Tuning a nanobody against a bacterial DjlA domain protein

The starting design is a 118-residue nanobody modelled against a bacterial co-chaperone DjlA N-terminal domain-containing protein. It sits across the target's N-terminal loop and the neighboring helices. Structures and outcomes here are all computed rather than measured, with each effect judged by comparing predicted interfaces.

Target sequence: MRIFPKFRFAEVEDLNPQNILAGLLLAVKGQATNEVELMHLSSNLAGPQSDNYMVKADDLKRLIQTSTRILDNLGLDAFVEQASDILTDRQKLASLVTIMDVCMMENSLLEGEKAIFDKVREGFGISEDELRPFEEMLILKNESSIRLNVLPSSYNRAAEGFRSLV

Starting nanobody: QVQLQESGGGLVQAGGSLRLSCAASGTSLFLKRAGWYRQAPGKEREFVATINWVGDTYYADSVKGRFTISRDNAKNTVYLQMNSLKPEDTAVYYCAVRKLYDPDDVYWGQGTQVTVSS

Predicted starting complex, target first:
Amino acid sequence: MRIFPKFRFAEVEDLNPQNILAGLLLAVKGQATNEVELMHLSSNLAGPQSDNYMVKADDLKRLIQTSTRILDNLGLDAFVEQASDILTDRQKLASLVTIMDVCMMENSLLEGEKAIFDKVREGFGISEDELRPFEEMLILKNESSIRLNVLPSSYNRAAEGFRSLV
Amino acid sequence: QVQLQESGGGLVQAGGSLRLSCAASGTSLFLKRAGWYRQAPGKEREFVATINWVGDTYYADSVKGRFTISRDNAKNTVYLQMNSLKPEDTAVYYCAVRKLYDPDDVYWGQGTQVTVSS
């Protein structure tokens, strides 16, 4: 039984691939403690940019607010179900890979975050085996021994978390 | 360990005001739906007010216009300002915070007693 009623007057845009990705990132990484931390995560919401063409910060903020309202009203299960109907198979994979990449770049994966990620993956009908090659590629992408200012104990805890729960 | 600590309850005369606070520890209120329920003796717990992270609010008809829910994200706290109190508002008031984006899964506070005398 729903504890809190939906907001009727808080209707927002229909779901689309952009606000779906934002909502999925919010659902998995929703432990962010403030707007600044959320904006750092949201850098993965913008496409390719250059010095002469950049997505505006206000557009990203609006995207996040819209996604927050939709996710808040639907709840995660209904959000994922509707997302699965809207996204192509390629977009589903791209979304999951993006979320995995964010987790590995932050070197952080909480137990509750993994559970939410698995719920999304299962709702998209994508197996852990289907994600394995992309997980391996992301581990290589985040190889710390070739990067400047790598801490001595810098193995990727997010990659460990994905593997240890399989 | 997630804890919701309500405060600000007490005895007040009809027409008076009280402000309830719900301080969360062990979890951030960021991005989370929160709200208030109340339970009078011998009755079921009933919805009072709710607020989402972006500031949208919704109230039960019995309190609309008299109660105001708000949040202070920096203090990890939700408030309920109760004005024009009536004896019918007498109840234990519970804070609730929704876990992530699950509509059925919430943390509950221990409750704070509000008593409105005529």

Numbering is sequential along each chain, not an antibody scheme. The target's N-terminal stretch, from Met1 to Phe7, lies against the nanobody's framework and all three CDR loops. CDR1 also reaches the target's Leu26 to Leu38 region, CDR2 meets the helix carrying Thr68 and Arg69, and CDR3 extends toward Leu71, Asp72 and Leu76. Each candidate is made from the best design so far, called the reference, and compared with it.

1. The first candidate combines Asn52→Lys and Tyr58→His in CDR2. Both original residues touch the target's Phe7, and the tyrosine also covers Pro5. Once these substitutions are made, the predicted interaction is severely undermined, and the starting design remains the reference. No reliable pose emerges. A new charge and a smaller, more polar ring may both suit this hydrophobic patch poorly.

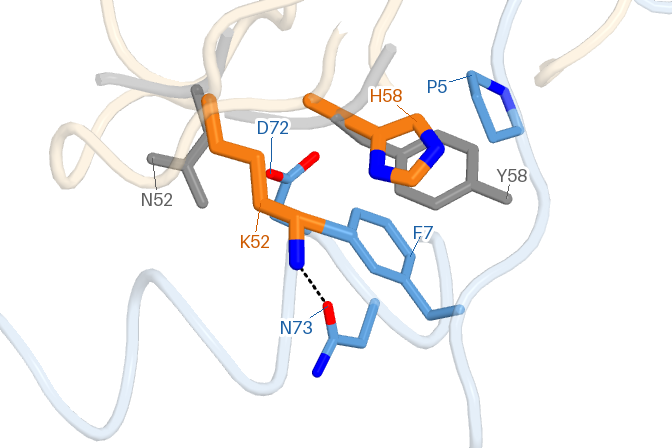
Asn52→Lys and Tyr58→His near the target's Pro5 and Phe7, with old side chains gray, new ones orange and target residues blue. These views use one predicted model apiece and draw its polar contacts as dashes; a bond that most other predictions lack is treated as absent in the text.

2. Tyr101→Glu and Pro103→Ile alter CDR3. The tyrosine rests on the target's Ala27 and Leu71 and makes a backbone hydrogen bond with Leu76, while the proline touches Arg2 and bonds to Ile3's backbone. The predicted effect on binding is an improvement, so both are carried into a new reference. Glu101 pairs its backbone with the target's Leu76 and Asp77, and Ile103 contacts Arg2 and Leu74. The binder's Leu100 also gains a backbone bond to Leu76. A better-seated loop could explain the gain, though neither substitution can claim it alone.

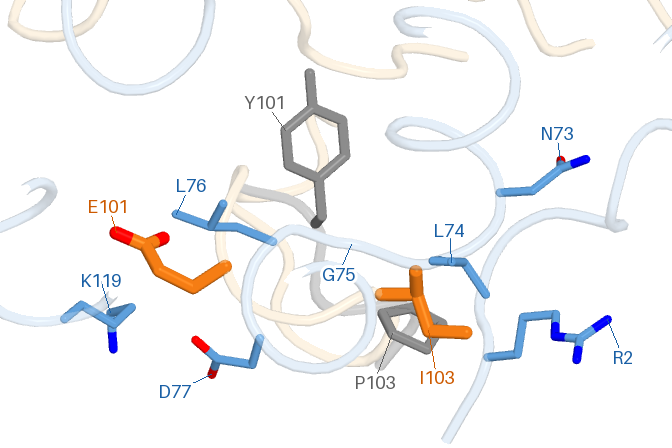
Tyr101→Glu and Pro103→Ile by the target's Arg2, Leu74, Leu76 and Asp77, with the old binder overlaid on the new pose.

3. Leu100→Phe and Glu101→Tyr replace two residues that bond to the backbone of the target's Leu76. Modeling suggests that the binder loses affinity, and the pair is dropped. Tyr101 keeps its bond and spreads over the target's Ala27, Leu71 and nearby residues, but Phe100 leaves Leu76 and touches only Gln31. That poorly placed ring may be the cost in this particular sequence.

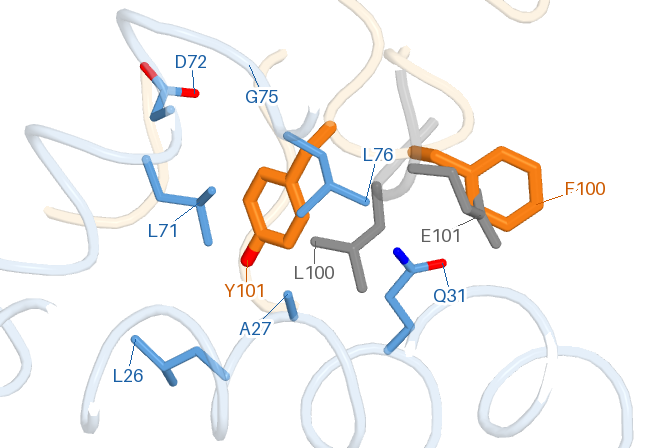
Leu100→Phe and Glu101→Tyr near the target's Ala27, Gln31, Leu71 and Leu76, with the old binder overlaid on the new pose.

4. Ser28→Asp comes with Arg98→Tyr. The serine only grazes the target's Gln31, whereas the arginine lies against Phe4 and holds Asp72 through a salt bridge and a hydrogen bond to its backbone. With these changes, the modelled interaction is greatly weakened and the pose becomes uncertain, so the reference stands. Losing the charge pair is the likelier cause, though the added aspartate may contribute.

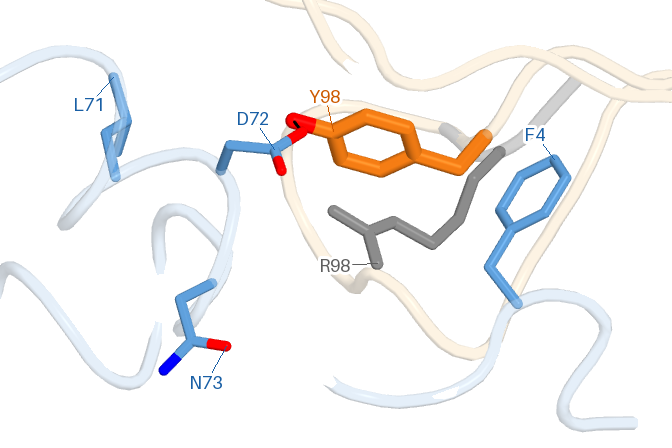
Arg98→Tyr beside the target's Phe4 and Asp72.

5. Trp53→Arg replaces a CDR2 ring that rests on the target's Thr68. The effect on predicted binding is a large reduction, and the tryptophan stays. Arg53 hydrogen-bonds to Thr68, but the pose shifts, and the binder's Phe30 and Leu31 both lose the target's Leu26. A flexible, charged chain is probably a poor substitute for a broad ring against this helix.

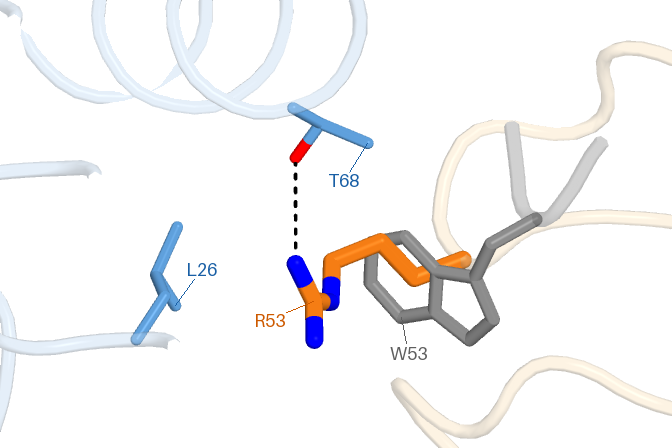
Trp53→Arg with the target's Leu26 and Thr68.

6. Ala34→Leu enlarges a CDR1 residue that just brushes the target's Phe4. The binder is predicted to retain about the same affinity, and the reference is unchanged. Leucine makes hardly more contact than alanine, which suggests that the extra bulk does not reach the target in a useful way.

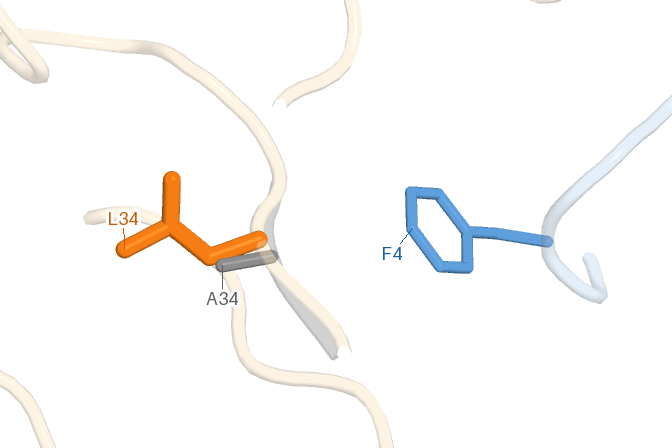
Ala34→Leu near the target's Phe4.

7. Phe30→His changes the CDR1 ring lying against the target's Leu26, Gly30 and Gln31. After the swap, the computed interaction is roughly preserved, and phenylalanine is kept. His30 still touches the target's Gly30 and Gln31, and it hydrogen-bonds to the backbones of Leu26 and Gly30. Those polar contacts may offset the lost hydrophobic packing.

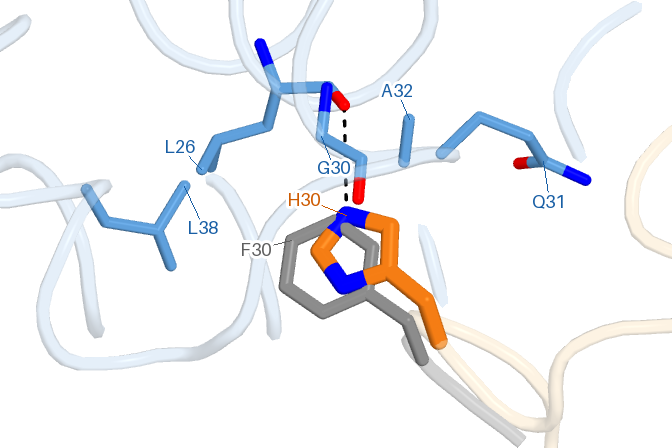
Phe30→His among the target's Leu26, Gly30 and Gln31.

8. Phe30→Trp enlarges that same ring, alongside Arg33→Met. The arginine lies on the target's Phe4 and Phe7, hydrogen-bonds to Pro5's backbone and forms a salt bridge with Asp72. The expected effect on binding is a steep decline, so neither is adopted. Trp30 reaches the target's Ala32 and Leu38, and Met33 still touches both phenylalanines, but the arginine's polar bonds are gone. Their loss is a plausible cause, although the tryptophan cannot be cleared.

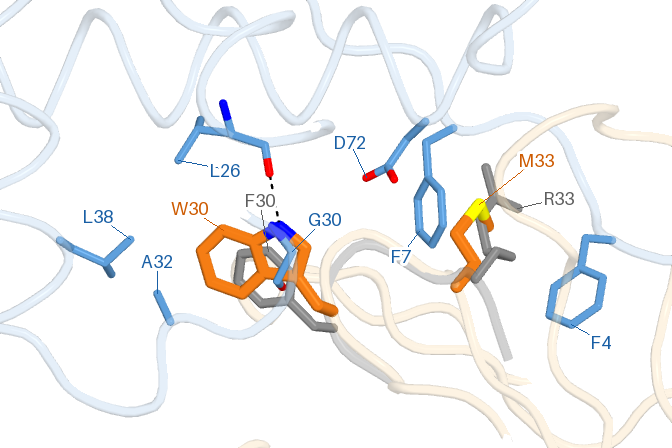
Phe30→Trp and Arg33→Met with the target's Phe4, Phe7, Leu26, Leu38 and Asp72.

9. Asp56→Trp replaces a CDR2 residue that touches the target's Phe7 and Phe9 and forms a salt bridge with Arg69. In the model, the binder loses much of its affinity, and the reference holds. Trp56 contacts the target's Phe7 and Arg69 but cannot pair charges, and the binder's Val54 loses Arg69 as well. The salt bridge seems to be worth more than added surface.

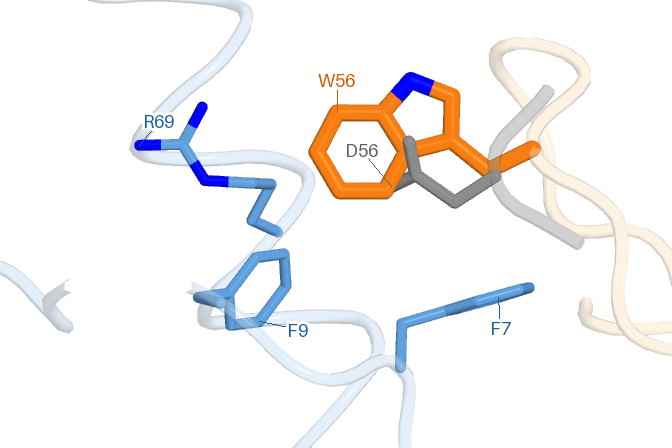
Asp56→Trp beside the target's Phe7, Phe9 and Arg69.

10. Asp56→Phe puts a smaller ring in place of the same partner of the target's Arg69. Once it is introduced, the predicted interaction is badly undermined, so aspartate stays. Phe56 touches only the target's Phe7, and the binder's Val54 again loses Arg69. Two rings with the same outcome suggest that this position needs its negative charge, despite its aromatic neighbors.

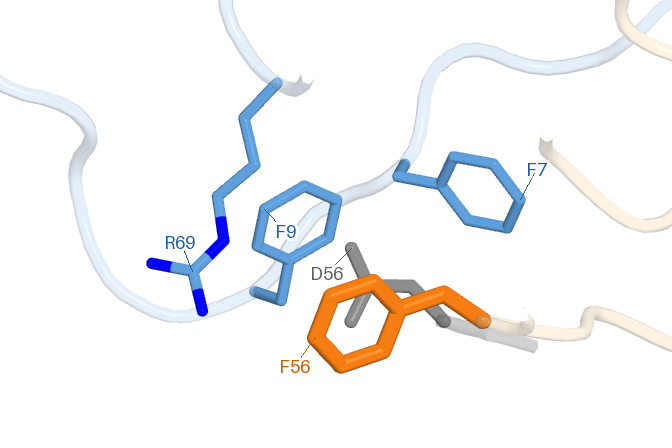
Asp56→Phe beside the target's Phe7, Phe9 and Arg69.

11. Thr57→Arg and Tyr58→Arg change adjacent CDR2 residues. The threonine has only marginal contact with the target's Phe7, while the tyrosine covers Pro5 and Phe7. The effect on modelled binding is a sharp reduction, with no dependable pose, and both are discarded. As in the first candidate, the tyrosine is lost and positive charge is added near a target loop already rich in basic residues. Either could be responsible.

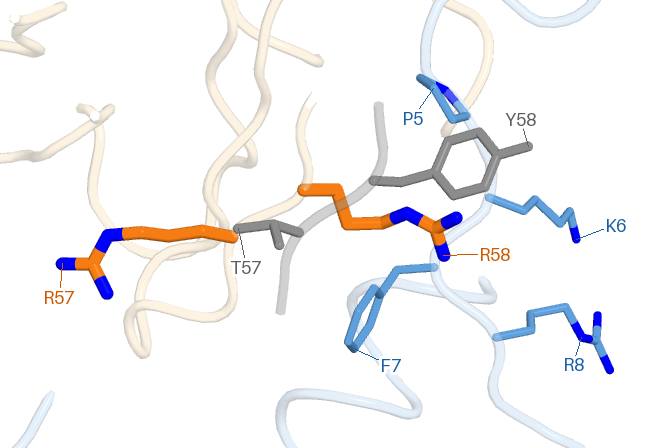
Thr57→Arg and Tyr58→Arg along the target's Pro5, Lys6, Phe7 and Arg8.

12. Val54→Asp puts a charge where valine rests on the target's Thr68 and Arg69. Modeling suggests a large loss of affinity, and the reference is kept. The complex can no longer be placed with confidence. Although the target's Arg69 is close, it already pairs with the binder's Asp56, and a second carboxylate may be costly to bury against the helix.

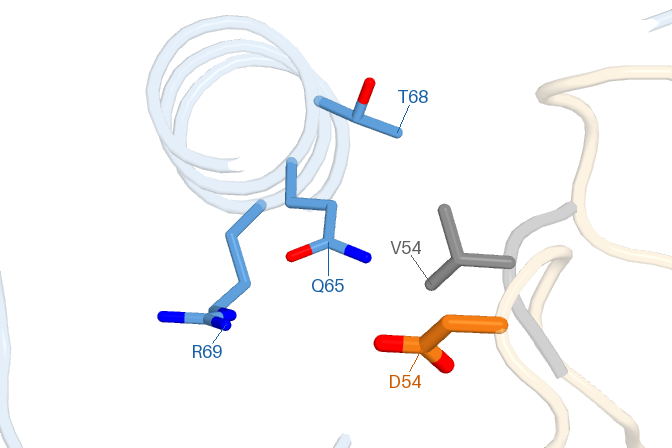
Val54→Asp against the target's Gln65, Thr68 and Arg69.

13. Arg33→Trp, made alone, replaces the side chain linking the target's Phe4, Pro5, Phe7 and Asp72. With tryptophan there, the predicted interaction is heavily undermined and no trustworthy pose is found, so arginine remains. Like methionine earlier, tryptophan cannot form the salt bridge, and its bulk may add crowding. This site appears to need both a slender chain and a positive tip.

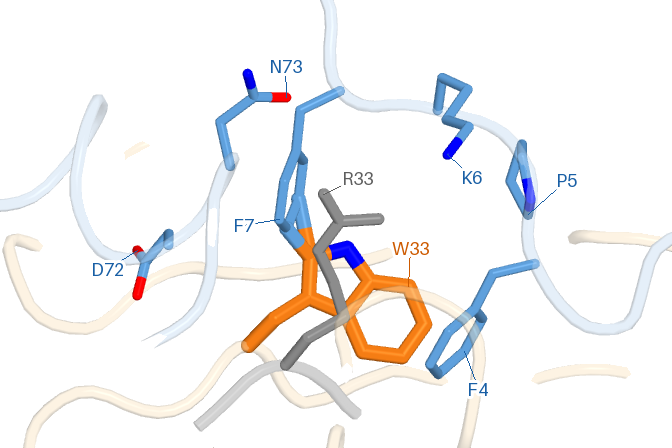
Arg33→Trp among the target's Phe4, Pro5, Phe7 and Asp72.

14. Leu100→Ile is paired with Asp104→Gly. The leucine touches the target's Leu76 and bonds to its backbone, and the aspartate touches Met1 and hydrogen-bonds to Arg2's backbone. The computed effect on binding is a large drop, and the pair is set aside. The pose shifts, Ile100 moves to the target's Leu71 and Asp72, and Gly104 makes no lasting contact. Releasing the target's N-terminus while making CDR3 more flexible may be the problem, but the two changes are not separated.

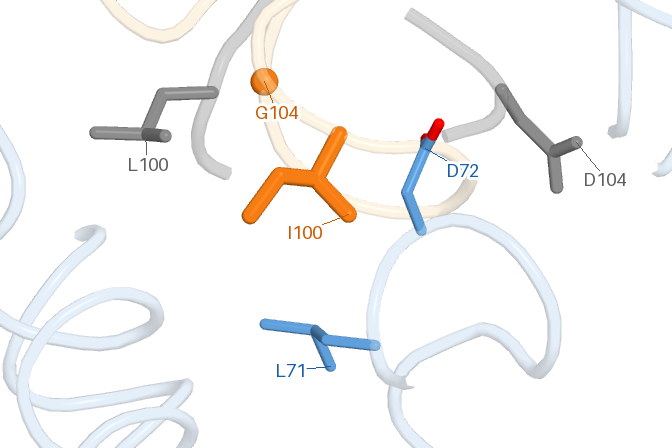
Leu100→Ile and Asp104→Gly, with the target's Leu71 and Asp72 drawn and the old binder overlaid on the new pose.

15. Asn52→Phe and Leu100→Pro alter an asparagine touching the target's Phe7 and Asp72 and the leucine bonded to Leu76. The binder is predicted to lose a great deal of affinity, so the reference stands. The model settles on no convincing pose. Proline has no backbone NH to donate and may distort CDR3, while phenylalanine, like lysine earlier, may be too large for position 52.

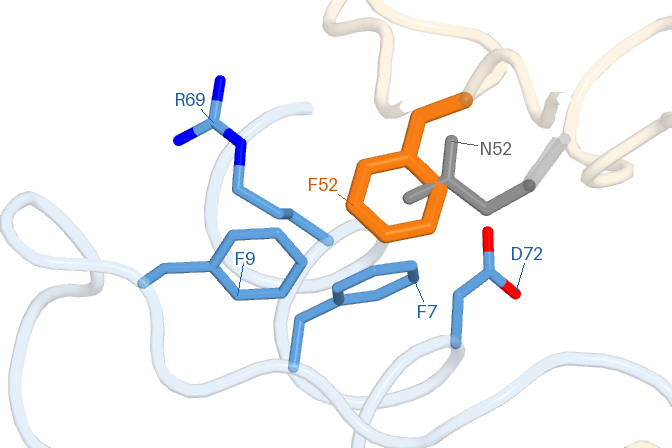
Asn52→Phe near the target's Phe7, Phe9, Arg69 and Asp72.

16. Glu101→Tyr now comes with Asp105→Asn. The glutamate makes backbone bonds with the target's Leu76 and Asp77, and the aspartate has no consistent target contact. Once both are made, the modelled interaction is strengthened, and this becomes the reference. Tyr101 keeps the Leu76 bond and nestles among the target's Ala27, Leu71, Leu76 and Ile116, while the binder's Phe30 moves toward Thr33 and Asn34. Asn105 stays off the target. The tyrosine's hydrophobic packing may help, but it was also present in the third candidate, so it cannot take sole credit.

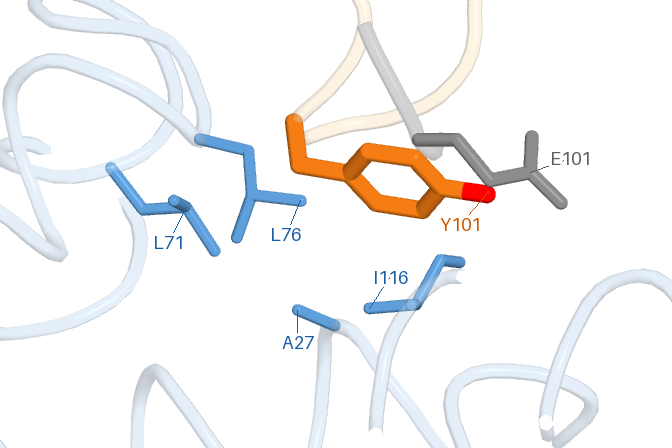
Glu101→Tyr among the target's Ala27, Leu71, Leu76 and Ile116, with the old binder overlaid on the new pose.

17. Leu100→Phe is made alone, in a reference whose leucine now lies against the target's Thr68, Leu71 and Asp72. The predicted effect on binding is an improvement, and phenylalanine is carried forward. The ring keeps those contacts and adds the target's Leu26, probably filling the space between helices more fully. This sequence differs from the third candidate only by Asp105→Asn, so that substitution matters here. Its contacts do not explain why, though it might influence CDR3's shape or charge balance.

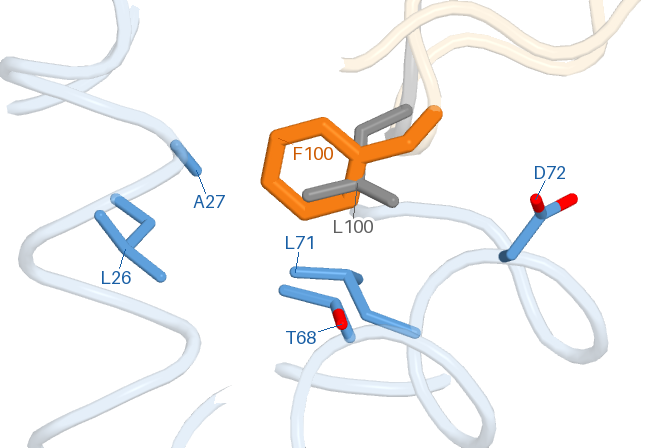
Leu100→Phe with the target's Leu26, Thr68, Leu71 and Asp72.

18. Phe100→Tyr adds a hydroxyl to the ring touching the target's Leu26, Thr68, Leu71 and Asp72. Modeling suggests that the binder loses affinity by a wide margin, and phenylalanine stays. Tyr100 keeps all those neighbors and even hydrogen-bonds to the backbone of the target's Ala27, so the contacts alone do not account for the result. Burying a hydroxyl in a snug, largely nonpolar site may cost more than the bond returns.

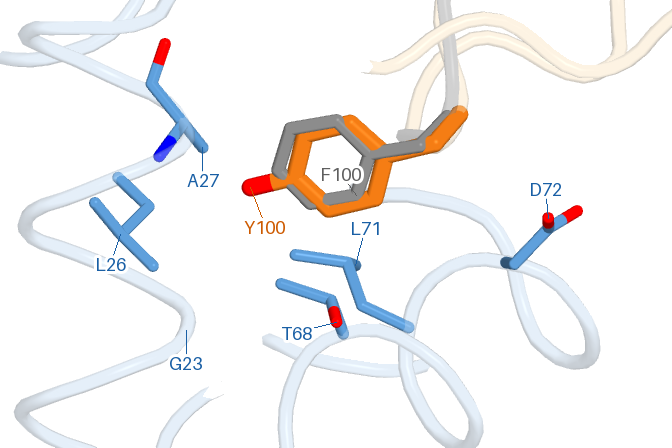
Phe100→Tyr with the target's Leu26, Ala27, Thr68, Leu71 and Asp72.

The best design overall is the seventeenth candidate, which has a confidently modelled interface and is predicted to bind far better than the start. It carries Leu100→Phe, Pro103→Ile and Asp105→Asn, with position 101 back at its original tyrosine.

Final nanobody: QVQLQESGGGLVQAGGSLRLSCAASGTSLFLKRAGWYRQAPGKEREFVATINWVGDTYYADSVKGRFTISRDNAKNTVYLQMNSLKPEDTAVYYCAVRKFYDIDNVYWGQGTQVTVSS

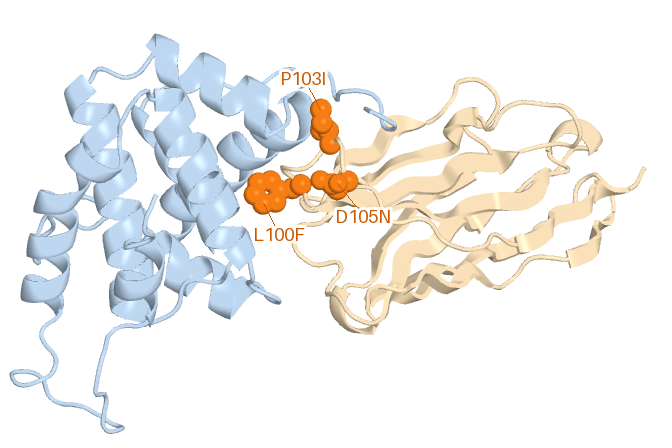
The final complex, with the target pale blue, the binder pale orange and side chains that differ from the start as orange spheres.

The predictions favor a binder that pairs charges with this target's helix: arginines at 33 and 98 facing the target's Asp72, and aspartate at 56 facing its Arg69. Around these, they favor keeping Trp53 and Val54 against the same helix, a small Asn52 and an aromatic Tyr58 over the target's Phe7, and Asp104 at its N-terminus. The evidence for positions 52, 58, 98 and 104 comes only from paired substitutions. The binder's Tyr37, Phe47 and Trp108 also cradle the target's Ile3 to Pro5, but were never varied.

In CDR3, the models prefer phenylalanine at 100 and tyrosine at 101 against the target's Leu26, Ala27, Leu71 and Leu76, in combination with a neutral Asn105 and with Ile103 nearby. Position 30 tolerates histidine and position 34 leucine, without predicted gain. The changes to avoid are trading salt bridges for hydrophobic bulk, putting charges on the CDR2 residues that pack against the target, and adding a hydroxyl to the ring at 100.